How do you get a small protein to hold on to a surface where charged and oily groups sit side by side? That was the problem posed by this site on a bacterial DUF86 domain-containing protein. Its helices displayed arginines, lysines and carboxylates among aromatic rings and small nonpolar side chains, and a partner covering the oily parts also had to accommodate the charges.

Here is the target: MSIKENERDVRDYLNDILEMIEDINKFIEGMSYENLVNDKKTLYAVIRCLEVVGEAVKKIPNSIRDEHSEMPWREIAGMRNKLTHEYFGIDIETIWDTIKEDLPALKEAVSRIITG

And here is the starting design, a 66-residue minibinder: SREEIAARLLKEIDIGEKRFLAAVKVVKDAEANGESDEVIQAAKDAADDAHDIWLDSVVAYHRTQQ

Folding the sequences together gives this model.
């Protein structure tokens, strides 16, 4: 297994994270918390994007995560379980808080990794 | 056209939701019937796949509306 093949795969996962964050921001542009609560299609799109972020984070090597230990990588990797319970339990407040409080920091960290 | 793609995706969302709910019922029935861990896990994997297919179509639809 070559280092260059791993670096390409990691870069793809990092770009997936950035793309999903951009999609989330576009989907909820101009929306309040109450707007999201009342828009199931947008809510499900956001949930899926967050799930993809969590799966992509699982694929980032520990060597990279250790260089960015300020990020809660384990919590982000567990996004699917955090946001939904047994397929029907949706924690909209946690979704909203994740978007507003956690995603900006994740975007910044991932951007530094890509450019570094 | 974008309008034709969006209309197709709305139908896919409806089909995907129905398939997801059916897959969840298979999981619930397997648990209630005391099926083996292997059977229950296979049903859960199928429900996860159906969930991903359904919600991927929802994301694709939203992208056509941007």
């Amino acid at each position: 297994m070559s280092i260059k093949e791993n670096e390409r795969d990691v870069r793809d996962y990092l770009n997936d994270i950035l793309e999903m964050i951009e999609d989330i921001n576009k989907f909820i542009e101009g929306m309040s918390y109450e707007n999201l609560v009342n828009d199931k299609k947008t809510l499900y799109a956001v949930i899926r994007c967050l799930e993809v972020v969590g799966e992509a984070v699982k694929k980032i090597p520990n060597s990279i995560r250790d260089e960015h230990s300020e990020m809660p990588w384990r919590e982000i990797a567990g996004m699917r379980n955090k946001l939904t319970h047994e397929y029907f339990g949706i924690d909209i407040e946690t979704i909203w808080d994740t978007i507003k409080e956690d995603l900006p920091a994740l975007k910044e960290a991932v951007s530094r990794i890509i450019t570094g | 056209s974008r309008e034709e793609i969006a209309a197709r995706l709305l139908k896919e969302i409806d089909i995907g939701e129905k398939r997801f709910l059916a897959a969840v019922k298979v999981v619930k029935d397997a648990e209630a019937n005391g099926e083996s861990d292997e059977v229950i896990q296979a049903a859960k994997d199928a429900a996860d796949d159906a969930h991903d297919i359904w919600l991927d179509s929802v994301v694709a639809y939203h992208r056509t509306q941007q």

Every structure and binding effect I describe was computed, and none was measured in a laboratory.

In the starting model, the binder's second helix made most of the contacts. Its D52 and D56 formed salt bridges with target R48, while L55, V58, V59 and H62 lay along a stretch of target surface running from Y44 past A45 to F27. From the binder's first helix, F20, L21 and V24 met a target loop carrying Y87 and F88. Each candidate was made from the best design so far and compared with it.

The first candidate was L55V, and in silico its affinity fell far below that of the starting design. Binder L55, on the second helix, had rested against target Y44 and R48. With valine there, the binder could not be placed reliably. Valine is shorter and branches close to the backbone, so it probably could not reach the same surface.

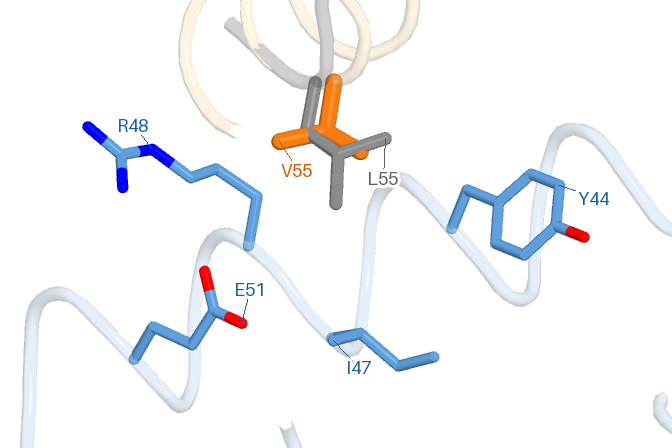
Binder replacement L55V, with the old side chain in gray, the new one in orange, and target Y44, I47, R48 and E51 in blue. These views use one predicted model apiece and draw its polar contacts as dashes; the text goes by what most predictions agree on, which may be fewer bonds.

Grafting D56Q onto the starting design greatly loosened its predicted grip. Binder D56 had paired with target R48, and the variant had no dependable bound arrangement. Glutamine can form hydrogen bonds but carries no charge, which suggested that the salt bridge mattered.

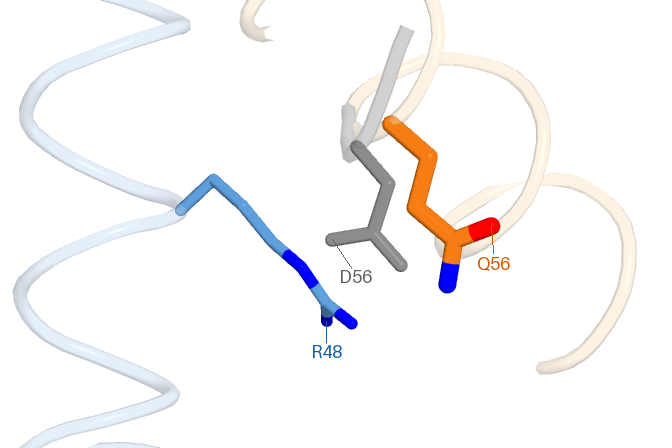
Binder replacement D56Q beside target R48.

In the D56S candidate, modelled recognition of the target was much poorer. Again there was no trustworthy complex to inspect. Serine is small and neutral, so it presumably offered target R48 neither the reach nor the charge of aspartate.

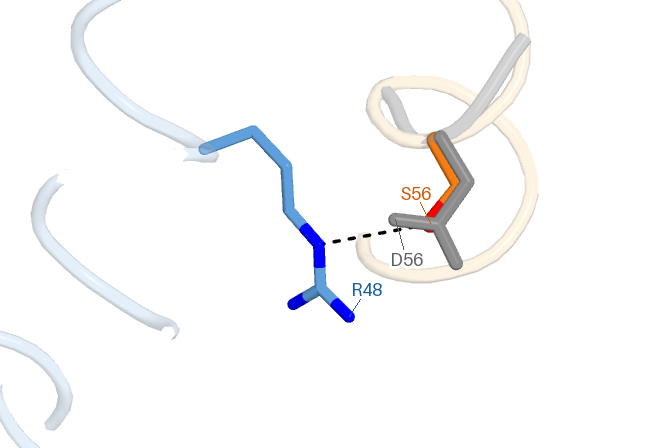
Binder replacement D56S, shown with target R48.

With L55F, computed affinity declined sharply, and the binder's position on the target became uncertain. Phenylalanine is hydrophobic, like the leucine that had lain against target Y44 and R48, but its ring is broad and rigid. Taken with valine, this hinted that the spot was selective about shape.

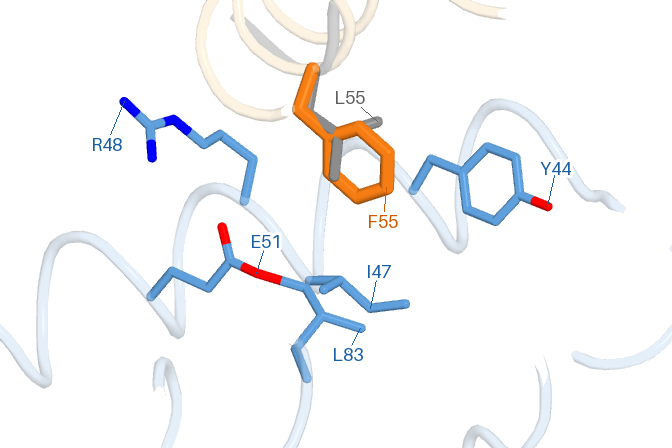
Binder replacement L55F among target Y44, I47, R48, E51 and L83.

Putting D56H into the starting design weakened its expected hold by a wide margin. No convincing binding mode emerged. Histidine is bulkier than aspartate and mostly neutral, so it was likely a poor substitute in the ion pair with target R48.

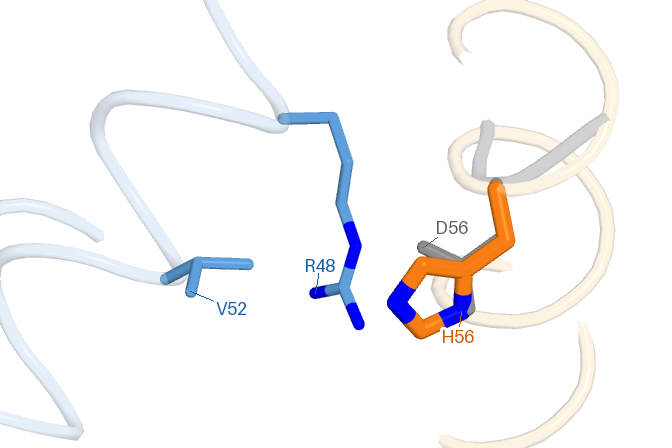
The D56H variant laid onto the earlier design's pose, with target R48 and V52.

In the L55K candidate, predicted recognition was far poorer, and the model could not settle on a bound position. Lysine has a hydrocarbon stem, but it lacks the branched tip with which leucine had met target Y44 and R48. Its positive charge may also have been unwelcome beside that arginine.

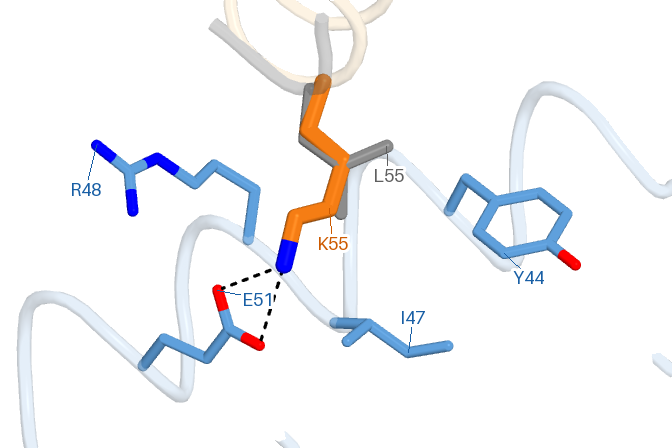
Binder replacement L55K with target Y44, I47, R48 and E51.

Now over to the first helix and V24S, whose affinity in silico was on par with the starting design. Binder V24 had touched target Y87 and F88, whereas serine made no lasting contact. Binder A47 and D48 also lost touch with target Y87, and binder H51 lost its hydrogen bond to target R80. Since all this went at no apparent cost, I would infer that this end of the interface carried little of the load.

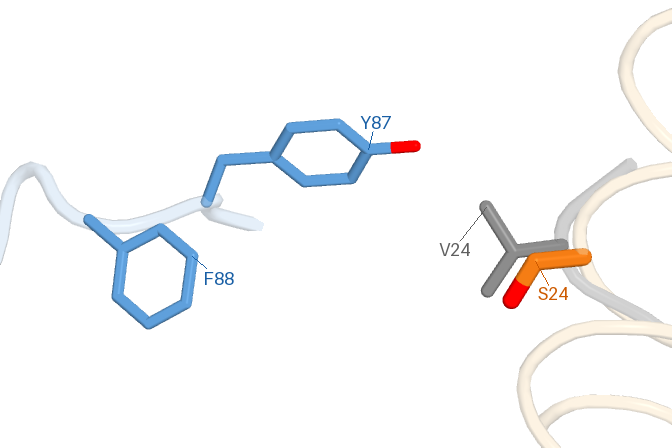
Binder replacement V24S near target Y87 and F88.

Grafting K44R onto the starting design left its modelled grip unchanged. Binder K44, on the second helix, had only grazed target Y87, and arginine did the same. The hydrogen bond from binder H51 to target R80 disappeared again. Exchanging one long positive side chain for another at the rim seemed to matter little.

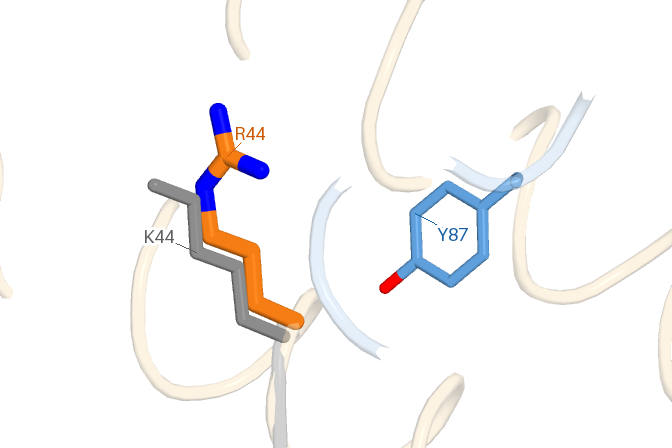
Binder replacement K44R and target Y87.

In the L10I candidate, computed recognition was intact. Binder L10, on the first helix, had brushed target K41, and its isomer kept no consistent contact. So light a touch probably left little to lose. Binder H51 also let go of target R80, a distant change that the local contacts did not explain.

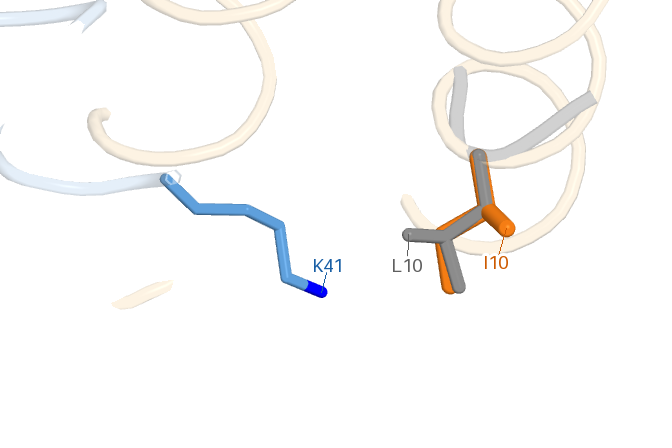
Binder replacement L10I, shown with target K41.

For V24I, predicted affinity was level with the starting design. Where valine had met both target Y87 and F88, the larger isoleucine met only Y87. Binder A47 came away from that tyrosine, and binder H51 from target R80. With a small polar residue and a larger nonpolar one both tolerated, position 24 looked permissive.

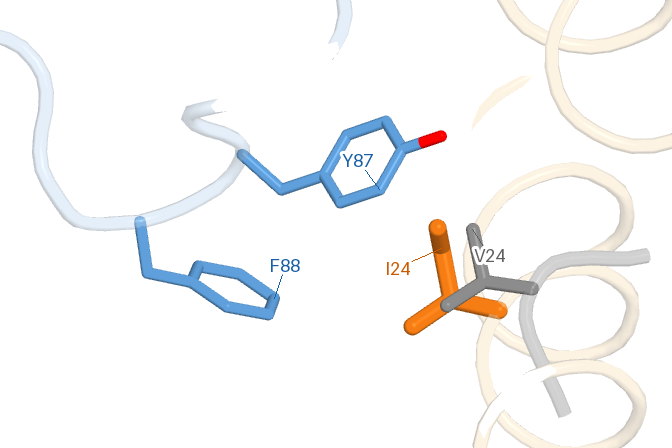
Binder replacement V24I beside target Y87 and F88.

Introducing D14E made no real difference to the expected grip. Neither aspartate nor glutamate at this first-helix position engaged the target in a sustained way, so lengthening the side chain while keeping its charge probably changed nothing the target could sense.

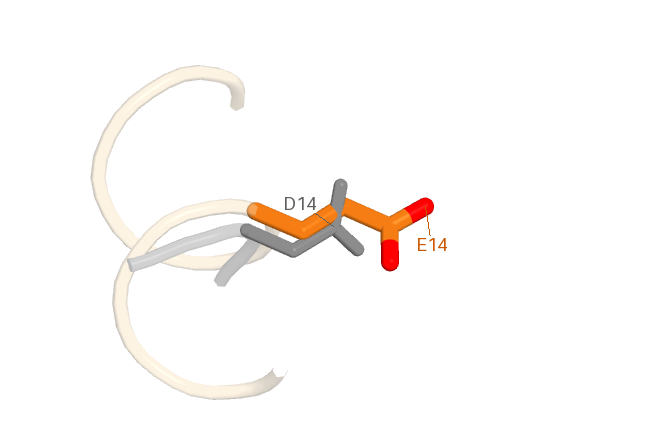
Binder replacement D14E, with no target residue near enough to be drawn.

In the D56E candidate, modelled recognition was poorer. Glutamate kept the charge that had paired with target R48, yet the complex could no longer be modelled with confidence. The loss was smaller than with glutamine, serine or histidine. My reading is that the charge helped, but that one extra methylene was enough to misplace the carboxylate.

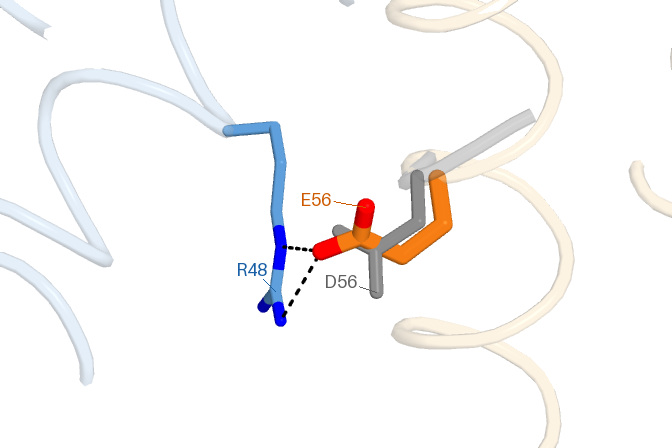
Binder replacement D56E next to target R48.

In silico, the A47L candidate's affinity roughly matched that of the best design so far, which was still the starting one. Leucine leaned on target Y87 from the second helix, as alanine had. Binder D48 lost its hydrogen bond to that tyrosine, and binder H51 left target R80 to nestle against target E51 and hydrogen bond with it. The contacts were rearranged with no evident net benefit.

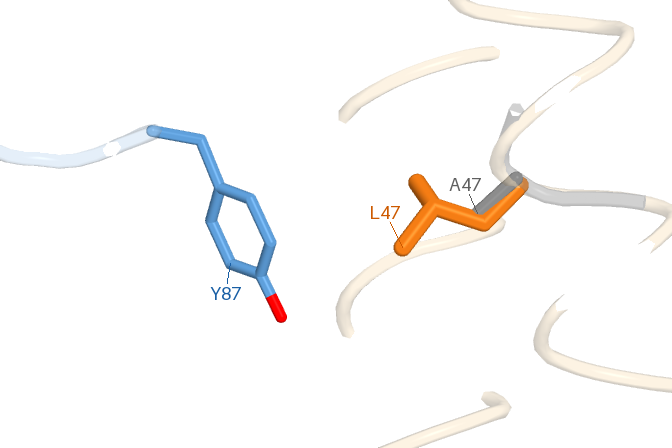
Binder replacement A47L with target Y87.

Grafting H62L onto the starting design greatly improved its predicted grip. Binder H62, late in the second helix, had sat among target F27, K41, T42 and A45, with a hydrogen bond to T42. Leucine gave up that bond and stayed against F27, K41 and A45. Think about what those neighbours offer: an aromatic ring, the hydrocarbon stem of a lysine and a methyl group. Such a patch probably suited leucine better than a polar ring that must shed water to be buried. This became the best design so far, and H62L was carried forward.

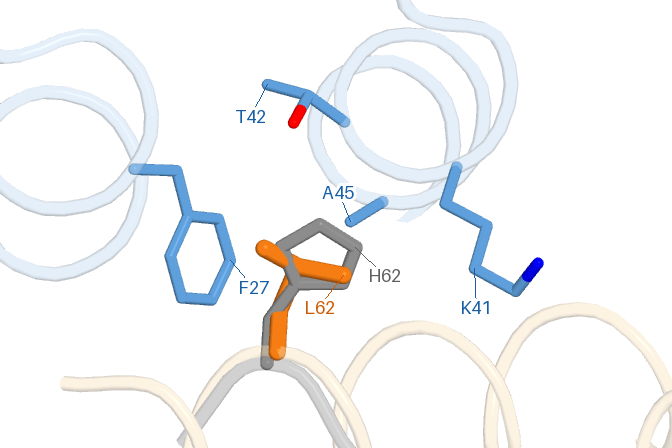
Binder replacement H62L among target F27, K41, T42 and A45.

With V58Y added to the H62L design, computed recognition was better. In that background, binder V58, one helical turn from L62, had contacted target K41 and A45. Tyrosine kept both and also reached target Y44. Its broad ring plausibly covered more of the surface between the lysine stem and the target's own aromatic ring. This replacement was kept as well.

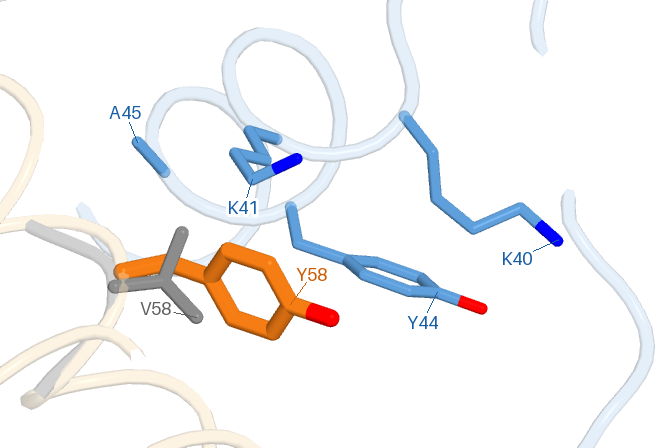
Binder replacement V58Y with target K40, K41, Y44 and A45.

The S57L candidate's predicted affinity was on par with the H62L/V58Y design. Although position 57 lay between interface residues on the second helix, neither serine nor leucine held any contact with the target, presumably because the side chain pointed away. Elsewhere, binder D48 gained a hydrogen bond to target Y87, and binder H51 settled against the same ring, with no discernible advantage. The replacement was not retained.

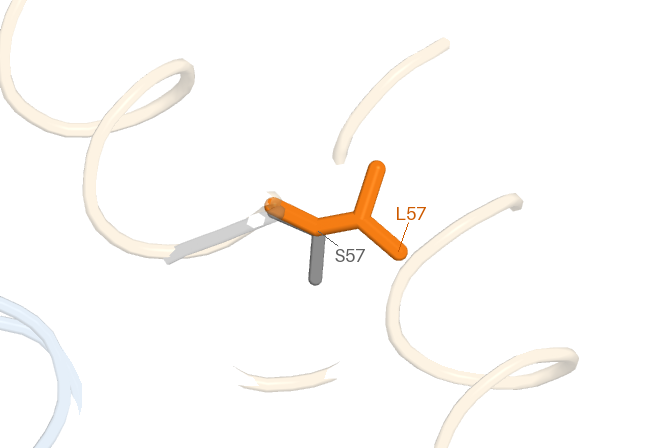
Binder replacement S57L, with no target residue close enough to appear.

So the best design overall was H62L/V58Y, with a confidently modelled interface and far better predicted binding than the start.

Here is its sequence: SREEIAARLLKEIDIGEKRFLAAVKVVKDAEANGESDEVIQAAKDAADDAHDIWLDSYVAYLRTQQ

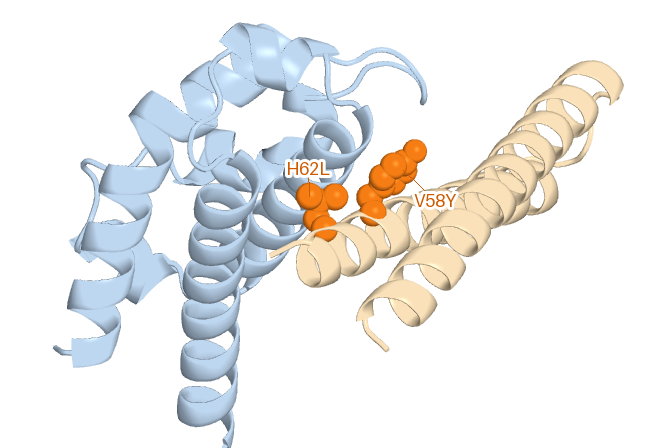
The whole final complex, with the target in pale blue, the binder in pale orange, and the side chains changed by H62L/V58Y as orange spheres.

What, then, did this target want from a binder? The predictions favored an interface carried by the second helix, with leucine at binder position 55 against target Y44 and R48, and aspartate at 56 paired with that same arginine. They favored a nonpolar leucine at binder position 62 against target F27, K41 and A45, even at the price of a hydrogen bond, and an aromatic tyrosine at 58 across target K41, Y44 and A45. Around these, binder V59 added packing and binder D52 and R63 added salt bridges, although none of them was varied.

The things to avoid, in these predictions, were a shorter, aromatic or positive side chain at binder position 55, and a neutral or longer one at 56. The replacements tried near the target's Y87 loop, at the rim or away from the interface bought nothing. What the models rewarded was a precise match of shape and charge around target R48, with nonpolar and aromatic side chains covering the surface beside it.